# Recognition of a MarR-type protein by a helical minibinder

The target was an HTH marR-type domain-containing protein from Pseudomonadota, a member of a family of helix-turn-helix transcriptional regulators.

Target sequence: MLHAPTEQTEPNGELRDPLLLDNQLCYALYAAAHRMTKSYRPMLERMGLTYPQYLVLLVLWETDGVTVSEIGRRLRLDSGTLTPVLKRLETAGFVVRSRRRTDEREVEVSVTASGRALREEALAVRQSVMCQLHMTEPEIQAMRADLNALIENLSIVP

Its binding site was mostly helical. One stretch presented Y30, A33, H34 and T37, followed by the basic K38 and R41, and a second ran from T50 to L55. A loop bearing R76, L77 and D78 led into a helix with G80, T81, P84, V85 and another basic pair, K87 and R88.

The binder had 71 residues and began as: PSLEQVWNAAWFLANSADDDEAYEELLRLVFRFVNGDRSVYDEIMRLLRELEKDEDYREEVEYLIRIFESL

The two are predicted to dock like this:
Amino acid sequence: MLHAPTEQTEPNGELRDPLLLDNQLCYALYAAAHRMTKSYRPMLERMGLTYPQYLVLLVLWETDGVTVSEIGRRLRLDSGTLTPVLKRLETAGFVVRSRRRTDEREVEVSVTASGRALREEALAVRQSVMCQLHMTEPEIQAMRADLNALIENLSIVP
Amino acid sequence: PSLEQVWNAAWFLANSADDDEAYEELLRLVFRFVNGDRSVYDEIMRLLRELEKDEDYREEVEYLIRIFESL
């Protein structure tokens, strides 16, 4: 169903007042991300995970035995932010951390059998959250592509 | 430290604390701060010092205090 222009837009699609909160993309992204992570929380809690721990495991399920620096690169996090999350995952028995024999400055993180077993439950969690969106997978991937393009555009700003 | 590091650390902390009201308030204040509202700095620091008393996320809170003090 097509929507008529709102009172916030002119008939040609231009904004009547660009400084209204409802026209702020940054706030919309903030609010959406916040609501999204809250949708995960009840199911992740039953798995014994927080959302940050879930993100770390997603990286490790793709590539096991990687350094803390590489996890940080993938998640855009510094080691000071990441280290406590990794410690909690280790205490929970889902990962082990060790210094690499070839370079003791590097800490390697590997998934335990218990941590690997969580992957099947995580598939169900993702499916459940995606169903709540009332979006098809192609629509979800298109949104992801738009968000990645936004990130890229902002990284190029001189 | 950058404002992005501050935001990421606060975001990870708040999402680890599972809907705790104090940590959600912290995230809202940090959002305002990193988006230019420097007036909330003292309020953020007061809240962080209070949260530091709780052992549950002390390491994360202490790290966030350090990076805020380094700005």

It met the target chiefly through helices 1 and 4. In each trial, a script made one or more swaps in the template, meaning the best design up to that point. All structures and binding outcomes here were computed, and none was measured.

## 1. S16E/D18A/D19G

The S16E/D18A/D19G variant's predicted affinity was higher than that of the starting design. In binder helix 1, S16 had only grazed the target. The longer E16 formed a salt bridge with target R88, hydrogen-bonded to T50 and Q53, and lay against P52 and V85.

In the adjoining binder loop, A18 remained peripheral, while G19 gave up the salt bridges of D19 to target K38 and R41. Binder N15 also lost its hydrogen bond to target R41. The glutamate's new contacts plausibly outweighed these losses, although no swap was tested alone. All three were carried forward.

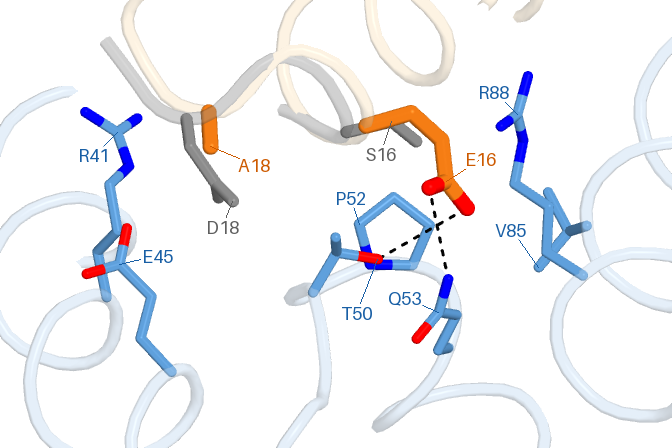
S16E and D18A, with old side chains in gray, new ones in orange, and target R41, T50, Q53, R88 and their neighbors in blue. Each close-up shows one of several predicted models, with close polar atoms joined by dashes; the discussion ignores those that don't recur across predictions.

## 2. F12M

In the F12M variant, modelled recognition of the target was better. This helix 1 position rested against target P52, L77 and T81 both before and after the swap, so the contacts alone did not explain the gain. A flexible methionine may have fitted that largely nonpolar surface more comfortably than a rigid ring. M12 joined the template.

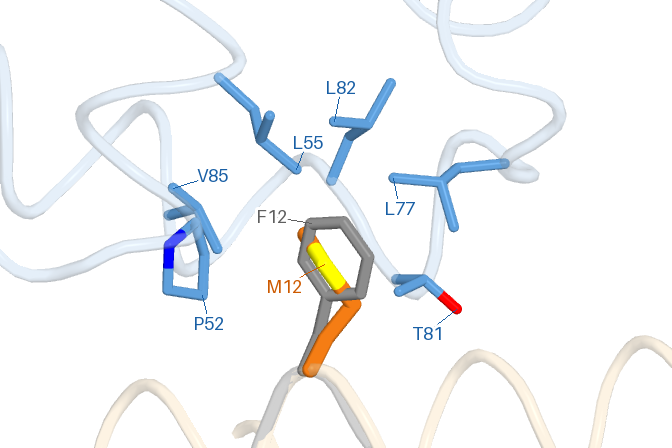
F12M among target P52, L55, L77, T81, L82 and V85.

## 3. A9I/A18Q/Y63V

The computed interaction between the target and the A9I/A18Q/Y63V variant suffered badly. In binder helix 4, Y63 had hydrogen-bonded to target D78 and covered G80 and T81, whereas the short valine made no lasting contact. Binder N8 also lost its hydrogen bond to the backbone of target R76.

Binder I9 only brushed target T81, as alanine had, and binder Q18 added contact with target T50. Removal of the tyrosine seemed the likeliest cause, though this trial could not separate the swaps. The template was kept.

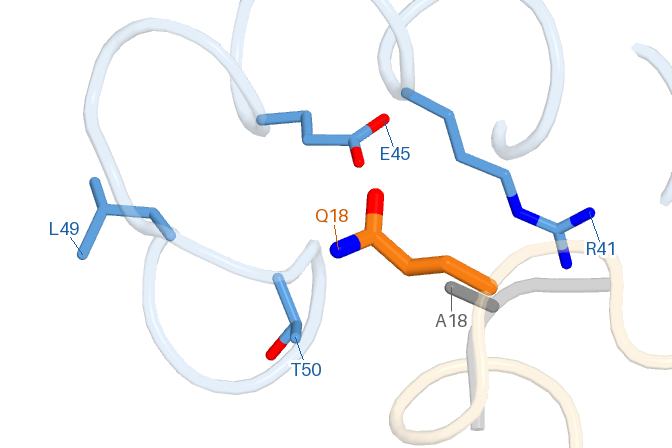
A18Q beside target R41, E45, L49 and T50.

## 4. W7F

With W7F, the binder was expected to bind about as tightly as the template. Either ring at this helix 1 position leaned on target Y30, suggesting that the contact needed neither the extra area nor the NH group of an indole. The template retained W7.

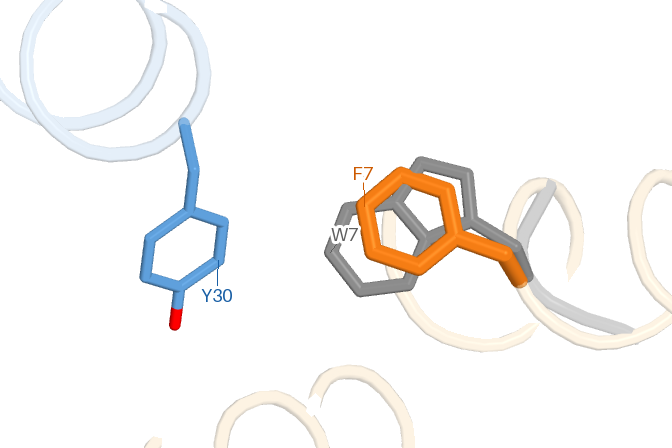
W7F next to target Y30.

## 5. E24K/F31Y/Y57F

Carrying E24K/F31Y/Y57F, the binder was predicted to engage the target less readily. The aromatic swaps preserved their contacts, Y31 in helix 2 with target Y30 and F57 in a loop with target R88. In helix 2, however, K24 lost the hydrogen bond that E24 had made to target H34. A lysine may also have been unwelcome near that basic stretch of the target, but its effect was not isolated. None of the swaps was kept.

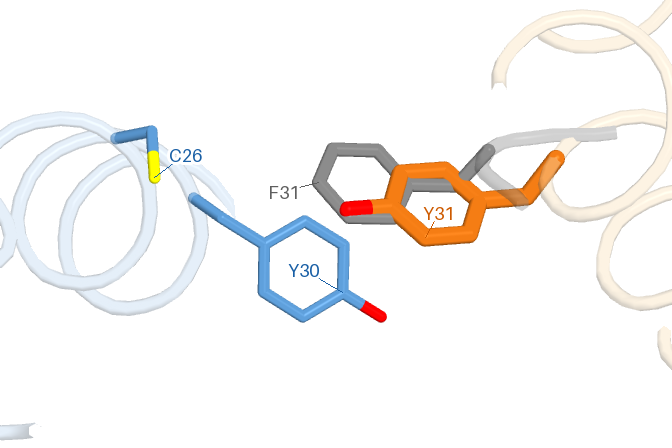
F31Y with target C26 and Y30.

## 6. Y63T

The Y63T variant's predicted affinity sank far below the template's. Threonine retained a hydroxyl, but it made none of the tyrosine's contacts with target D78, G80 and T81, presumably because it was too short. Its β-branched shape is also a poor match for a helix. A change at this position alone was thus enough for a large loss, and Y63 stayed.

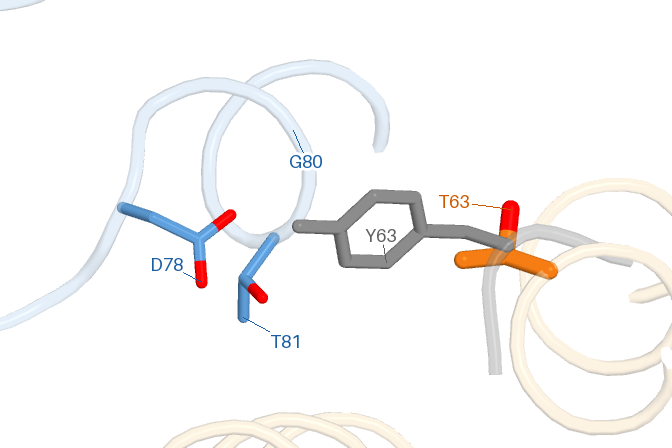
Y63T opposite target D78, G80 and T81.

## 7. Y57Q/E59F/Y63H

The Y57Q/E59F/Y63H variant's affinity appeared far lower than the template's in the predictions. Binder H63 still hydrogen-bonded to target D78, touched G80 and gained hydrogen bonds to T81. Meanwhile F59, also in binder helix 4, lost the salt bridge to target K87, and binder Q57 scarcely reached target R88.

The losses may have added up, or the smaller, more polar histidine may have replaced tyrosine poorly despite its bonds. The contacts did not settle the matter. The template was unchanged.

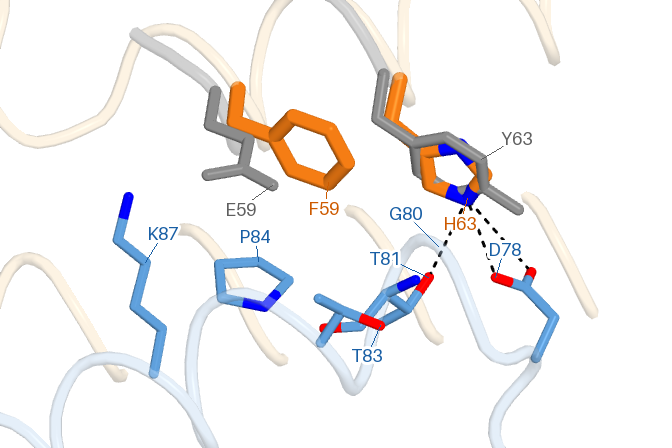
Y63H and E59F with target D78, G80, T81, P84 and K87.

## 8. Y63F

In the Y63F variant, predicted recognition of the target was poorer. The ring still lay over target G80 and T81, but without the hydroxyl it lost its hydrogen bond and other contact with D78. The penalty was smaller than with threonine, which suggested that tyrosine contributed in two ways, by covering a flat surface and by delivering a polar group to the aspartate. The swap was discarded.

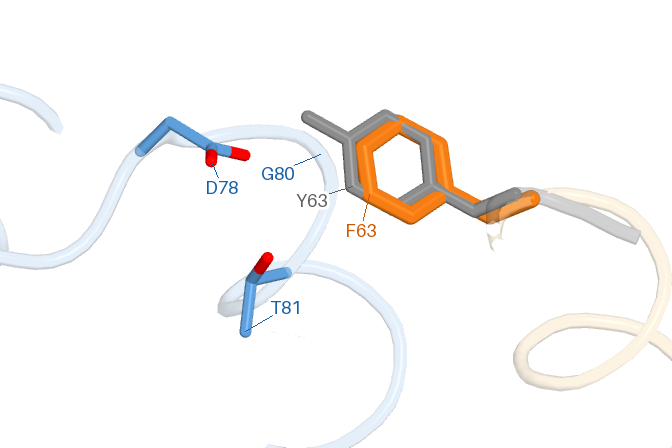
Y63F beside target D78, G80 and T81.

## 9. N8G/Y57R/E60Q

The modelled interaction between the target and the N8G/Y57R/E60Q variant suffered. In binder helix 1, G8 lost the hydrogen bond to the backbone of target R76 and most of the contact with L77. In helix 4, Q60 still touched target P84 but could not form the salt bridge to R88, and binder R57 brought a positive charge close to that same arginine. Each swap offered a credible reason for the decline, and none was retained.

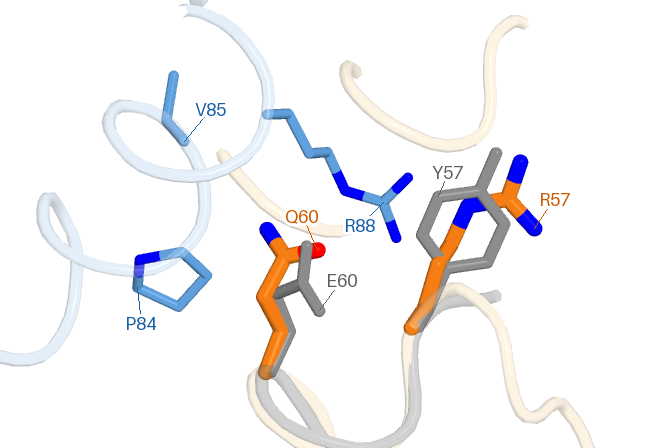
E60Q and Y57R near target P84, V85 and R88.

## 10. E16K/F31I/N35L

With E16K/F31I/N35L, the binder was expected to bind much less tightly. It could not be placed reliably on the target, so its new contacts were unknown. In the template, E16 had paired with target R88, F31 had rested on target Y30, and N35 in helix 2 had grazed target C26. Reversing the charge opposite an arginine was a reasonable suspect, but an unproven one. The template stood.

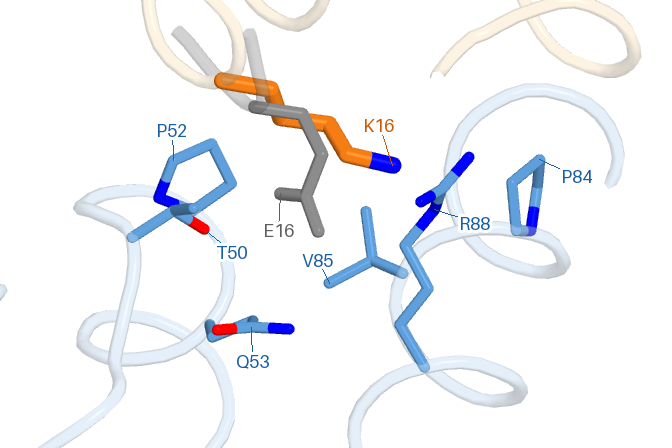
E16K with target T50, P52, Q53, V85 and R88.

## 11. E16M/E24Q/F31W

Once given E16M/E24Q/F31W, the binder was computed to bind the target less readily. Binder M16 fitted against target T50, P52, Q53, V85 and R88, but lacked the glutamate's hydrogen bonds and salt bridge. Binder Q24 lost the bond to target H34, while the larger ring at 31 stayed on target Y30. Nonpolar contact apparently did not repay the polar losses, though their shares were unresolved. The swaps were dropped.

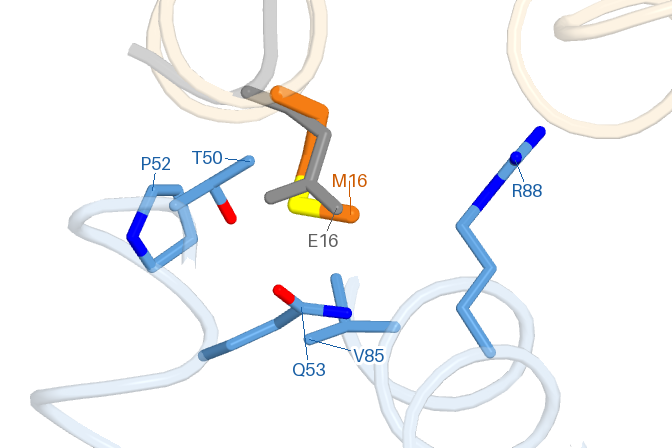
E16M amid target T50, P52, Q53, V85 and R88.

## 12. Y63D

The Y63D variant's modelled affinity fell far below the template's. Like valine and threonine, aspartate made no persistent contact, abandoning target D78, G80 and T81. Its negative charge may have added repulsion from D78. Elsewhere, binder W11 lost contact with target T37, and binder E59 with target P84. The template kept its tyrosine.

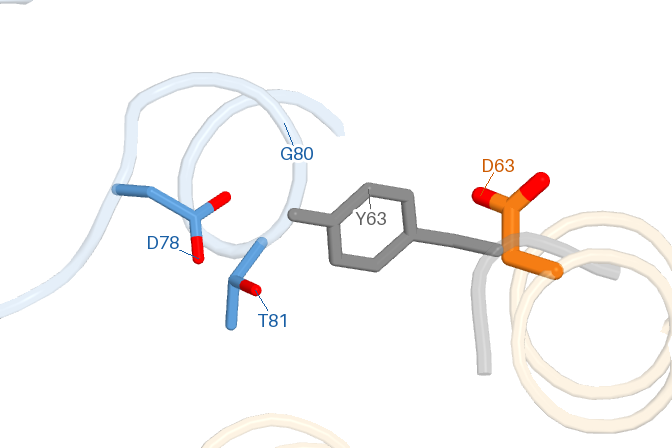
Y63D across from target D78, G80 and T81.

## 13. A9L

The A9L variant's predicted affinity was lower than the template's. In binder helix 1, alanine had barely reached target T81, and leucine now pressed against it, so added contact did not mean a better design. Because binder M12 and Y63 already met that threonine, the extra bulk may have crowded an occupied space. A9 was retained.

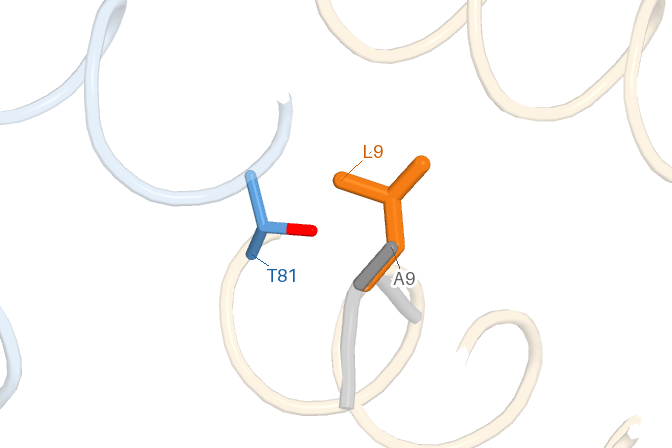
A9L next to target T81.

## 14. R28I/F31W/Y63R

In the R28I/F31W/Y63R variant, computed recognition of the target was poorer. Binder R63 formed a salt bridge with target D78, touched G80 and hydrogen-bonded to T81. In helix 2, neither I28 nor W31 held on to target Y30, which their predecessors had respectively grazed and leaned against.

The decline was milder than with short residues at 63, perhaps because arginine could still span the gap, but its own effect was entangled with the helix 2 swaps. Nothing was carried forward.

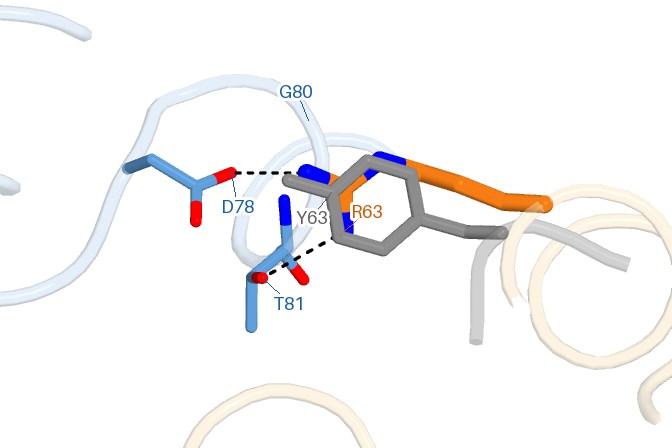
Y63R with target D78, G80 and T81.

## 15. E16D/E59H/E60D

The predicted interaction between the target and the E16D/E59H/E60D variant was essentially unaffected. Both of the binder's shortened acids kept their salt bridges to target R88, and D16 still hydrogen-bonded to target T50, though no longer to Q53. Binder H59 lost the salt bridge to target K87 and most of the contact with P84. Unless opposing effects cancelled, pairing with R88 mattered more than pairing with K87. The template remained as it was.

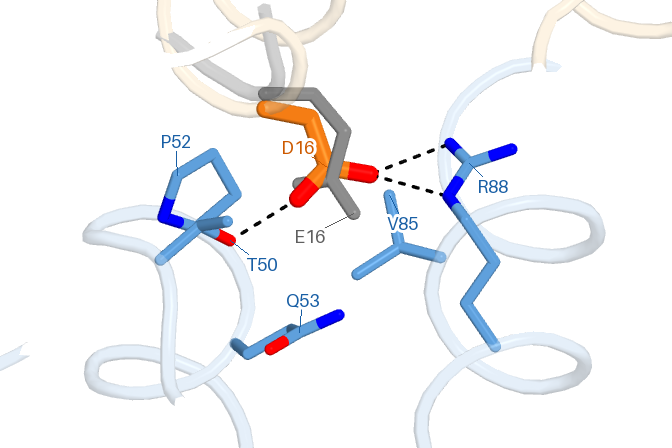
E16D near target T50, P52, Q53, V85 and R88.

## 16. P1A/W11F/E60D

With P1A/W11F/E60D, the binder was expected to bind more tightly. In helix 1, W11 had touched target T37, Y51 and L55, whereas the smaller F11 settled against target A33 and T37. Binder D60 preserved the contact with target P84 and the salt bridge to R88, and the binder's first residue made no lasting contact in either form.

A better-seated ring was the most visible explanation, but the other two swaps could not be excluded. All three entered the template.

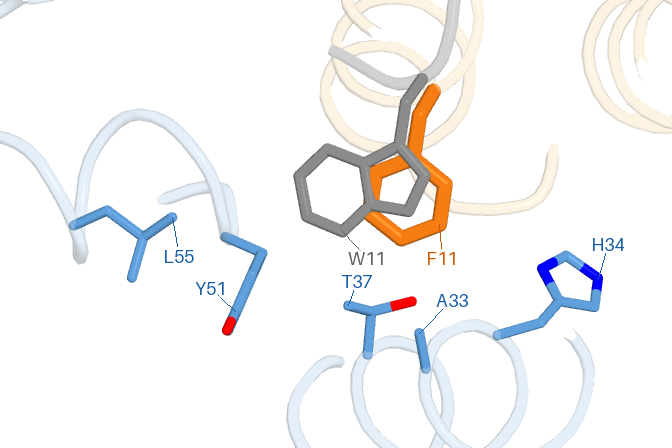
W11F among target A33, H34, T37, Y51 and L55.

## 17. L26V

Bearing L26V, the binder was predicted to bind much as before. Neither side chain at this helix 2 position made a sustained contact with the target, which probably accounted for the indifference. The template kept L26.

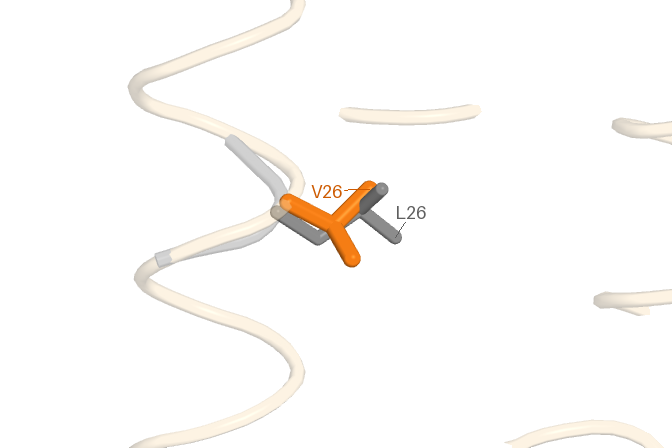
L26V, with no target residue near enough to be drawn.

## 18. L27D

The L27D variant's computed affinity stayed roughly level with the template's. In binder helix 2, leucine had only skimmed target H34, while aspartate hydrogen-bonded to both Y30 and H34. Binder E24, however, lost its own bond to that histidine. This exchange of partners, together with the cost of stripping water from a carboxylate, may have cancelled any benefit. The swap was not adopted.

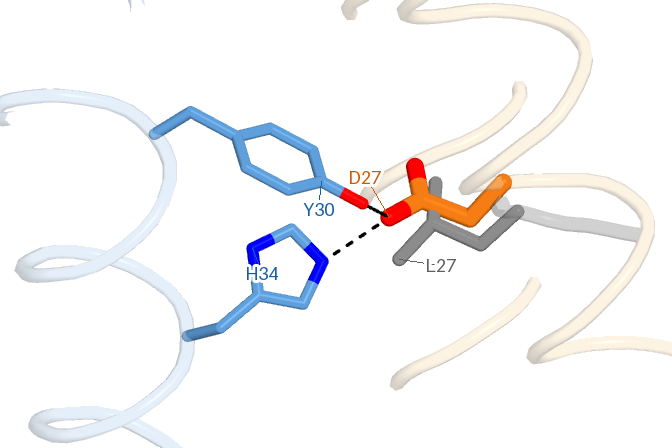
L27D beside target Y30 and H34.

## The resulting design

The best design was the template established in trial 16. It carried P1A/W11F/F12M/S16E/D18A/D19G/E60D, had a confidently modelled interface, and was predicted to bind far better than the start.

Final sequence: ASLEQVWNAAFMLANEAAGDEAYEELLRLVFRFVNGDRSVYDEIMRLLRELEKDEDYREDVEYLIRIFESL

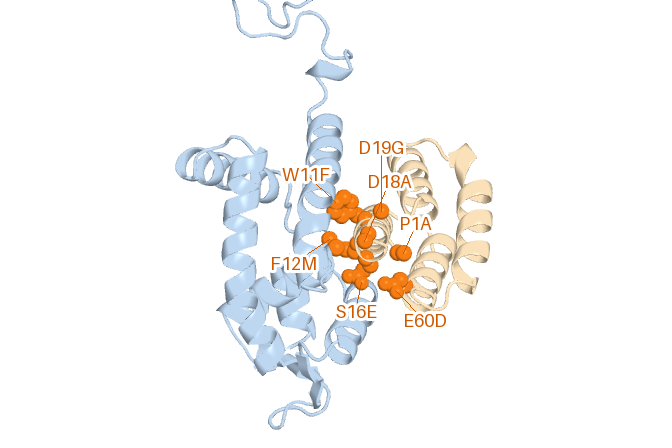
The whole final complex, with the target in pale blue, the binder in pale orange, and side chains that differ from the start as orange spheres.

## What the target wanted from a binder

The predictions most clearly favored tyrosine at binder position 63, with its ring over target G80 and T81 and its hydroxyl bonded to D78. They also favored acids at binder positions 16 and 60, both paired with target R88, although that evidence came from combined swaps. Either glutamate or aspartate appeared to serve.

Along binder helix 1, the preferred design had a small alanine at 9, phenylalanine at 11 against target A33 and T37, and methionine at 12 against target P52, L77 and T81. Aromatic rings at binder positions 7 and 31 met target Y30. Binder N8, N15 and E24 supplied hydrogen bonds, and binder Y57 rested on target R88, but their separate worth was not established.

The predictions argued against short side chains at 63 and added bulk at 9. Less directly, they disfavored positive charge near target R88 and the removal of the acids at binder positions 16, 24 and 60. New contacts alone did not ensure better predicted binding, particularly where they displaced an existing bond.